Researcher: The target is a plasmid stabilization protein from Coriobacteriales: MAYAVELTEYAESFLLDNVTSERVLERIERSVEMLAEYPEAGPSYNPDYAAARPPFPCRYLPLSDTPFTLYYLTDDEAQLVTVFDIEWTAGDPRARFTFV

The starting minibinder is: MSVKEKKRELFEEYMEKLEKYMEEGDVDGVEELIEELIEKIRKFFGEDELADMLLGLHDKYLIRGREEGWSAETIIKSIKRYLEALYIRFAKR

Here is the predicted structure of the unmutated complex.
Amino acid sequence: MAYAVELTEYAESFLLDNVTSERVLERIERSVEMLAEYPEAGPSYNPDYAAARPPFPCRYLPLSDTPFTLYYLTDDEAQLVTVFDIEWTAGDPRARFTFV
Amino acid sequence: MSVKEKKRELFEEYMEKLEKYMEEGDVDGVEELIEELIEKIRKFFGEDELADMLLGLHDKYLIRGREEGWSAETIIKSIKRYLEALYIRFAKR
Repeated sequence: MAYAVELTEYAESFLLDNVTSERVLERIERSVEMLAEYPEAGPSYNPDYAAARPPFPCRYLPLSDTPFTLYYLTDDEAQLVTVFDIEWTAGDPRARFTFV
Repeated sequence: MSVKEKKRELFEEYMEKLEKYMEEGDVDGVEELIEELIEKIRKFFGEDELADMLLGLHDKYLIRGREEGWSAETIIKSIKRYLEALYIRFAKR
């Protein structure tokens, strides 16, 4: 049974503000749909550098053929994926979870 | 009422209180409410994943953010972003 997928307002706003290509948007949507089927597809995000760590443990999924990475939580009991950030894959990881 | 429902109601109560302080840019008020919420979750439910994740949010943005001199706006914006994630994860369902 597929998980429900919810995006935070921040994640939705990122897509609206930064995705200018319909082809890229379609790839993102297919990846989100795939994540509903395979919520553990993204590995645990555990960077060595403390400033790059999110405030809590999460999973990440770099999206093939796009410049973006999803950051998300899973809840197996509720069968829910929560996508809380979408960020540029090549961006400085210290900037995506810390506003310095 | 189930443990899950009681925890959801507690979280929703604090989210309502937090909204006012976040709109006012009152970092001290936000910190006090988040600390109180963590204490109540642990008191009523023991060791708890939501409390641990809220503590991570507190430590990264309230403790470390102040030490590094972040503005109130930056701290509040960061906290609001990740509180929404936790609300969806733990309360919306």

Modeller: All structures and effects here come from comparing computed predictions, not from measurements.

Researcher: What happens with H58F, S78T and I88Y in the binder?

Modeller: The variant scores below the starting design, which remains the parent. Y88 meets the same target residues as isoleucine, E6, T8 and T82. T78 only grazes the target's tail, and position 58 has no steady contact. These contacts don't reveal which mutation is responsible.

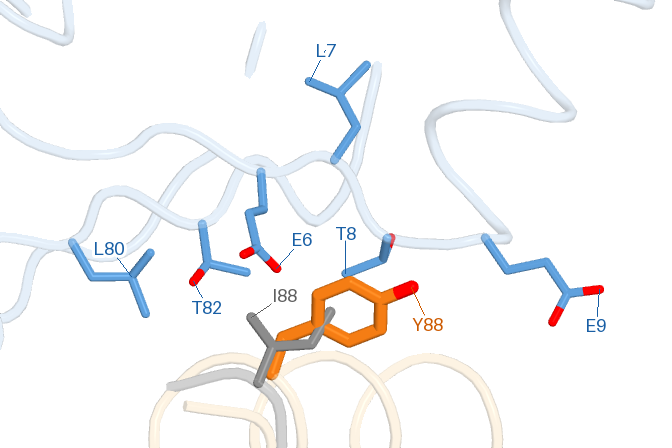
I88Y is shown with the old side chain gray, the new one orange, and target residues including E6, T8 and T82 blue. These views use one predicted model apiece and draw its polar contacts as dashes; some don't hold up in repeat predictions, and the text doesn't count them.

Researcher: What about V3A?

Modeller: It is expected to help, and this variant becomes the parent. Neither residue at this helix 1 position holds onto the target, so contacts don't explain the gain.

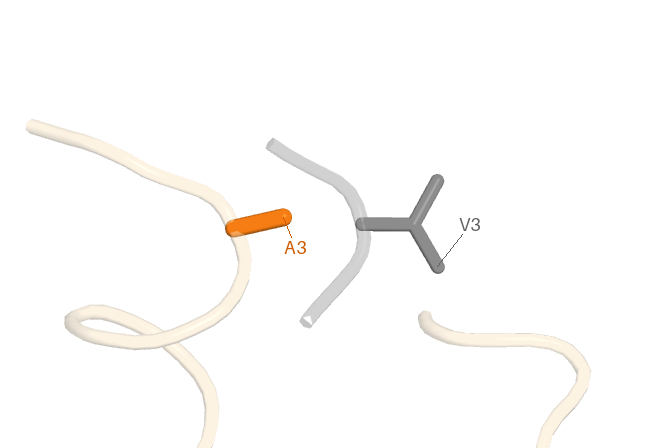
V3A is shown with no target residue near enough to draw.

Researcher: And R64D, L86W and R93Y together?

Modeller: Predicted binding is greatly reduced, and the binder cannot be placed reliably. In the parent, L86 rests against target F56, R93 forms a salt bridge with target E6, and R64 brushes target A50. Crowding by tryptophan or loss of the charge pair could contribute.

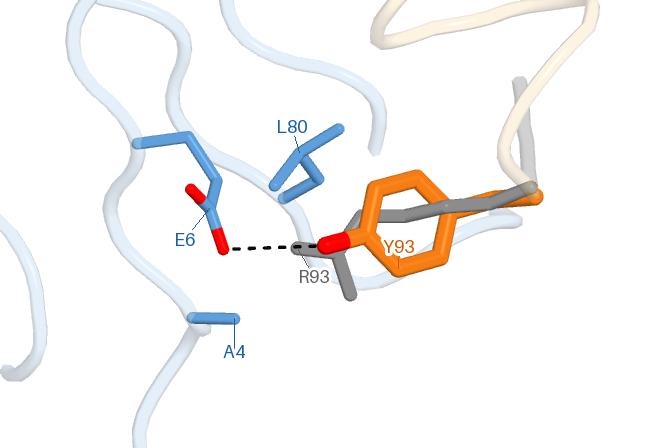
R93Y appears beside target A4, E6 and L80.

Researcher: How does S78N fare?

Modeller: It is predicted to be neutral and is not kept. In helix 4, serine hydrogen-bonds to the backbone of target T98. Asparagine bonds to that of F99 instead and lies against both residues, apparently an even trade.

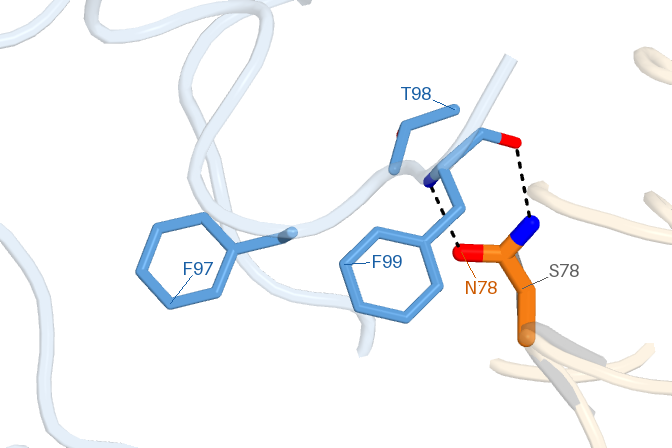
S78N appears with target F97, T98 and F99.

Researcher: What do F45E, L57A and R64G do?

Modeller: They score far below the parent. L57, in helix 3, touches target P55 and F56, whereas alanine reaches only P55. Binder Y82 also loses its hydrogen bond to target D85. Reduced hydrophobic packing may matter, though F45E, away from the interface, and a flexible glycine at 64 could unsettle the fold.

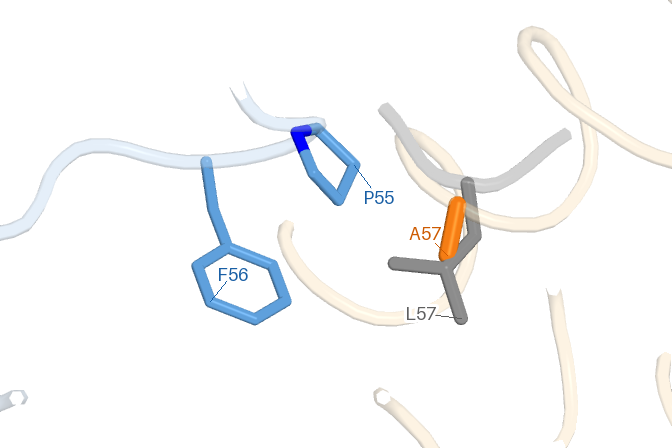
L57A is shown beside target P55 and F56.

Researcher: And E84H?

Modeller: It is expected to hurt. Histidine keeps the contacts with target T8 and E9, including the bond to E9's backbone, while removing a negative charge near E9. That looks favorable, so the contacts leave the loss unexplained.

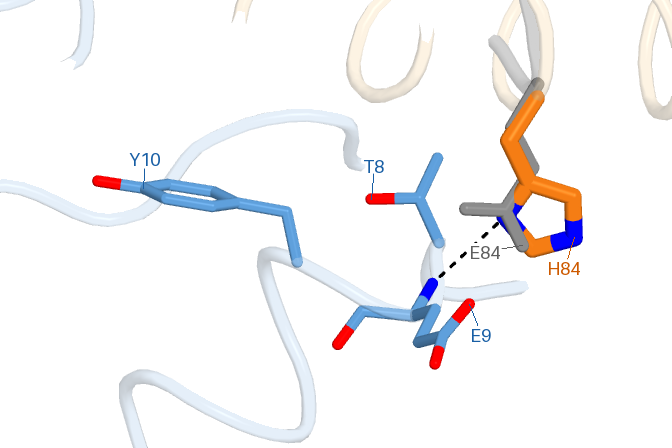
E84H appears with target T8, E9 and Y10.

Researcher: What about V27E, L57A and R66K?

Modeller: The combination is predicted to be strongly deleterious. A57 loses target F56 and only skims P55, while positions 27 and 66 have no steady contact. Both variants containing L57A fall sharply, suggesting that hydrophobic bulk matters there, though neither isolates it.

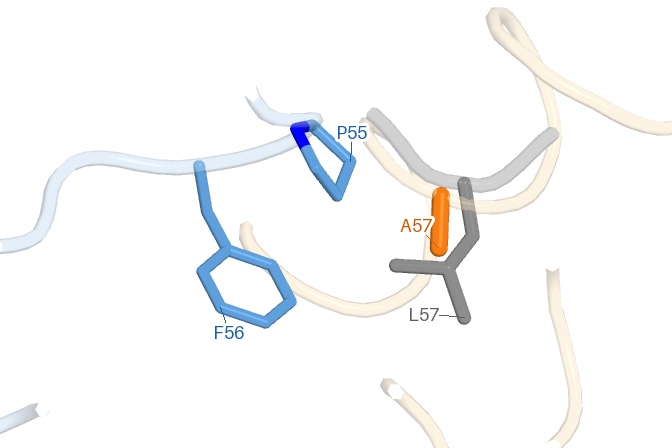
L57A is drawn with target P55 and F56.

Researcher: What does K60V do?

Modeller: Predicted binding is essentially unchanged, and lysine stays. Valine gives up the hydrogen bond to target R53's backbone but still meets P55, so that bond appears dispensable when a nonpolar side chain sits against the proline.

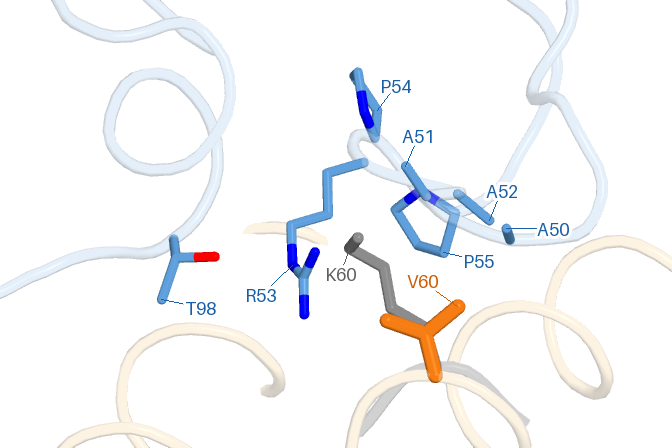
K60V appears near target residues including R53 and P55.

Researcher: And I79V?

Modeller: It scores above the parent and is carried forward. Neither side chain at this helix 4 position steadily contacts the target, and binder L57 loses touch with target F56, so the interface offers no clear explanation.

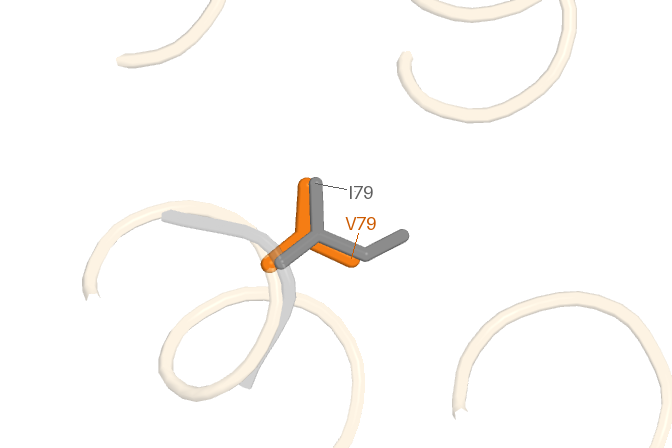
I79V is shown with no target residue within drawing range.

Researcher: How about K60N?

Modeller: Predicted binding is reduced. Like valine, asparagine keeps target P55 and loses the bond to R53, so that loss alone is an unlikely cause. Perhaps a short polar amide suits the proline ring less than valine or lysine's hydrocarbon stem does.

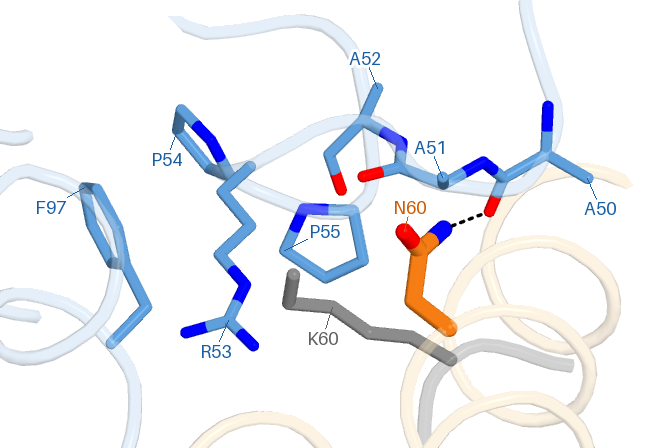
K60N is shown near target A51, R53, P55 and F97.

Researcher: What happens with K60E, E84P and A85H?

Modeller: They are expected to hurt badly, and no dependable arrangement of the complex emerges. Glutamate cannot donate lysine's hydrogen bond to target R53, proline may distort helix 4, and histidine may crowd target F84 where alanine fits. Any of these could contribute.

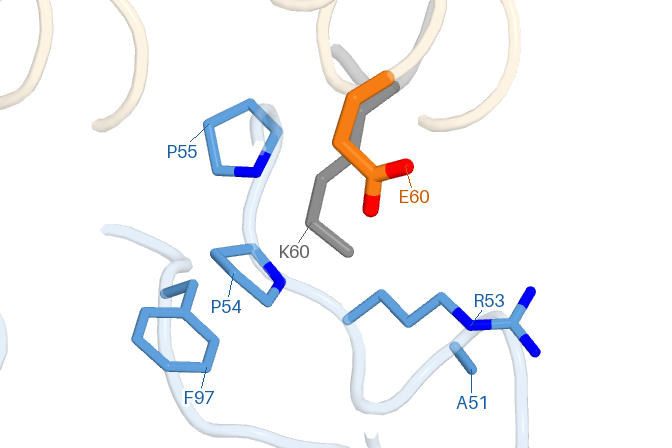
K60E, laid onto the earlier design's pose, appears with target R53, P55 and F97.

Researcher: And R64K, A85L and I88V?

Modeller: This variant scores far below the parent, with its placement uncertain. In the parent, A85 sits against target F84, I88 spans target E6, T8 and T82, and R64 hardly reaches the target. Leucine may be too large or valine too short, but their effects aren't separated.

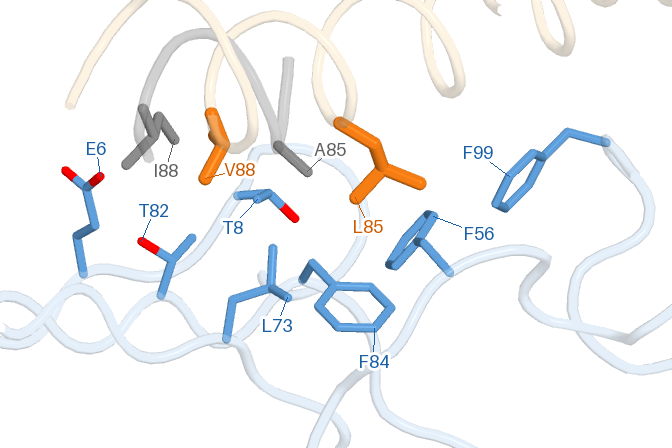
A85L and I88V appear with target residues including E6, T8, T82 and F84.

Researcher: What about S78Y?

Modeller: It is predicted to be deleterious. Serine in this parent hydrogen-bonds to target F99's backbone. Tyrosine trades that for contact with F97 and F99, while binder R81 loses its salt bridges to target D85 and E87. The added aromatic packing apparently doesn't repay the polar losses.

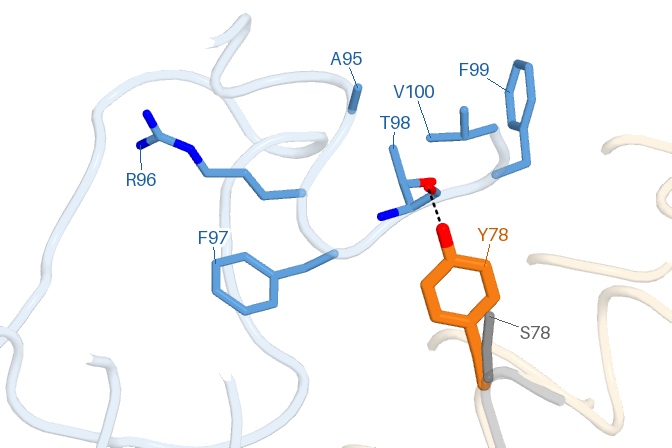
S78Y is shown beside target A95 through V100.

Researcher: And S78P?

Modeller: That mutation scores below the parent. Proline loses the bond to target F99 and merely brushes F97. It cannot donate a hydrogen bond and may also strain the helix.

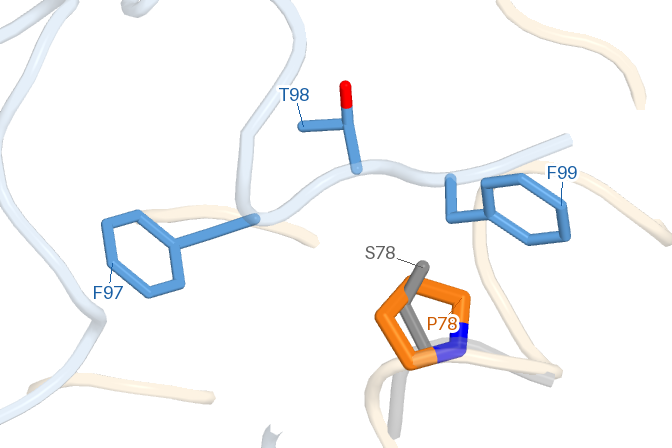
S78P appears with target F97, T98 and F99.

Researcher: How do L57I, S78N and Y82L fare together?

Modeller: Predicted binding is improved, and all three enter the parent. I57 contacts target F56 instead of P55. N78 keeps the backbone bond to target F99 and adds packing against T98 and F99. L82 retains target P55, F56 and F84 but gives up F97 and the bond to D85, suggesting that nonpolar contact is this position's main job. S78N alone is neutral in an earlier parent, and no single mutation can take the credit.

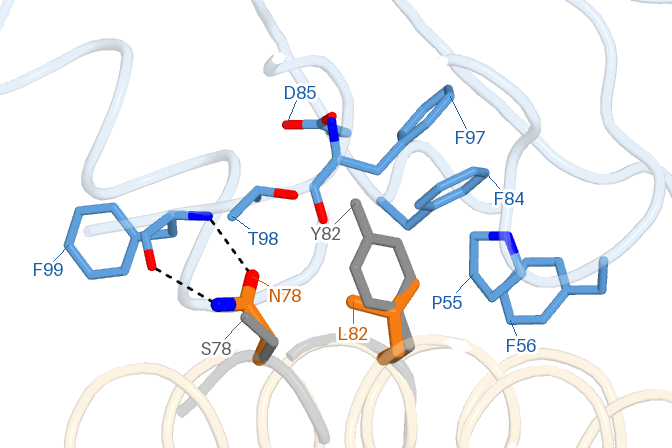
Y82L and S78N appear with target residues including P55, F56, F84 and F99.

Researcher: What does A85E do?

Modeller: It is predicted to be strongly deleterious. Alanine's contact with target F84 gives way to glutamate's with T8, and binder R81 loses its salt bridge to target D85. A larger, charged side chain probably cannot fit against the aromatic ring, consistent with the variants containing A85H and A85L.

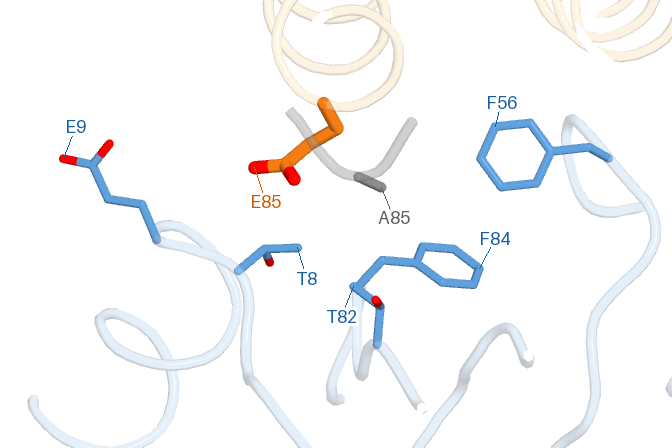
A85E is shown near target T8, F56 and F84.

Researcher: And I88A?

Modeller: Predicted binding is sharply reduced. Isoleucine covers target E6, T8 and T82, while alanine makes only glancing contact with E6, L80 and T82. A methyl group seems too small to fill that space.

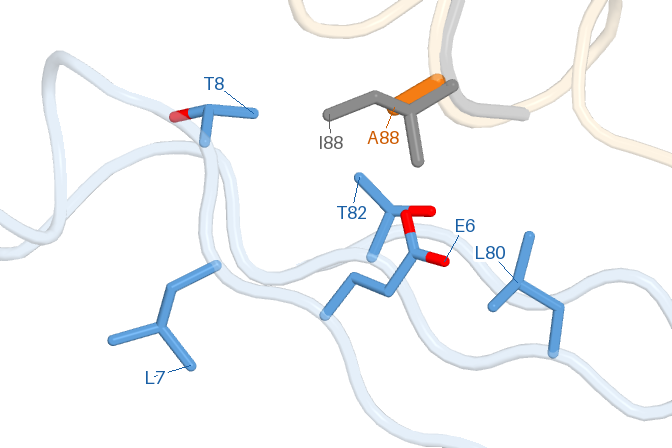
I88A appears with target E6, T8, L80 and T82.

Researcher: How about R89Y?

Modeller: It is expected to hurt considerably. Tyrosine preserves contact with target L73, T74 and D75, even the bond to T74's backbone, but cannot form arginine's salt bridge with D75. Binder R93 picks up a bridge to D75 without rescuing the variant, so the charge seems to matter specifically at 89.

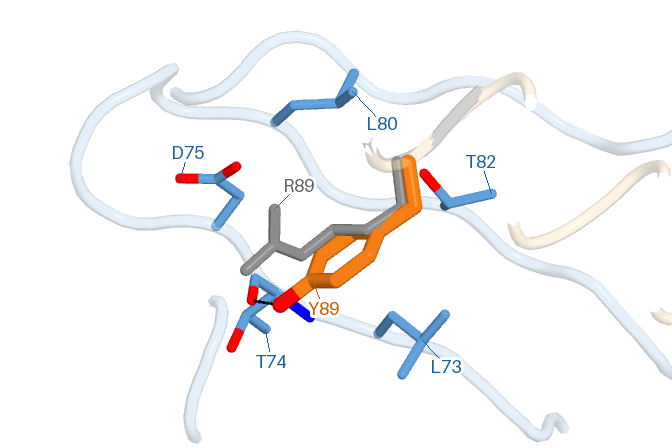
R89Y is shown beside target L73, T74 and D75.

Researcher: And I88K?

Modeller: It scores far below the parent. Lysine gains a salt bridge to target E6 and touches L7, T8 and T82, but binder R93 loses its own bridge and K92 its packing with E6. The new charge may simply compete with its neighbors while replacing a branched hydrophobic group.

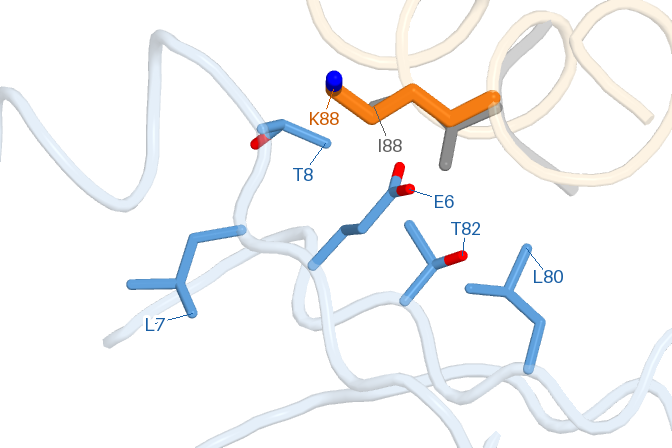
I88K appears with target E6, L7, T8 and T82.

Researcher: Which design is best overall?

Modeller: The one carrying V3A, L57I, S78N, I79V and Y82L, which scores far above the start and has a confidently predicted interface: MSAKEKKRELFEEYMEKLEKYMEEGDVDGVEELIEELIEKIRKFFGEDELADMLLGIHDKYLIRGREEGWSAETIIKNVKRLLEALYIRFAKR

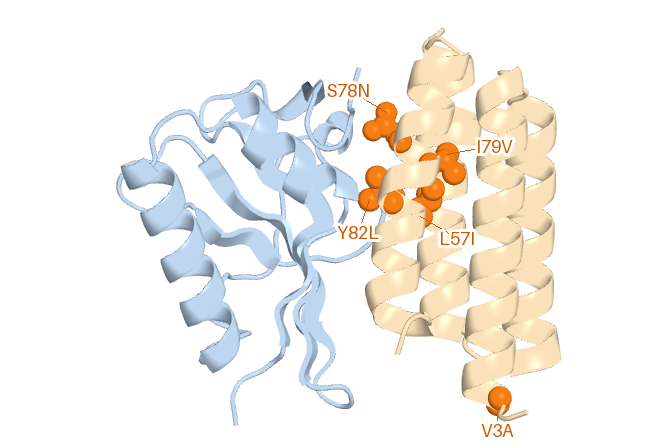
The final complex shows the target in pale blue, the binder in pale orange and the mutated side chains as orange spheres.

Researcher: What does this target want from a binder?

Modeller: The predictions favor a hydrophobic face on helices 3 and 4, with binder M53, I57, Y61, L82 and L86 covering the patch around target P55, F56 and F84. They favor small alanine at 85, isoleucine at 88 and arginine at 89, opposite target D75. At 78, serine or asparagine can hydrogen-bond to the backbone of the target's tail. Position 60 accepts lysine or valine, and 84 prefers glutamate to histidine. Binder R81 pairs with target D85, and K92 and R93 with target E6, although no variant changes these alone.

The predictions disfavor glutamate and probably other large residues at 85, alanine or lysine at 88, losing the charge at 89, tyrosine or proline at 78, asparagine at 60 and probably alanine at 57.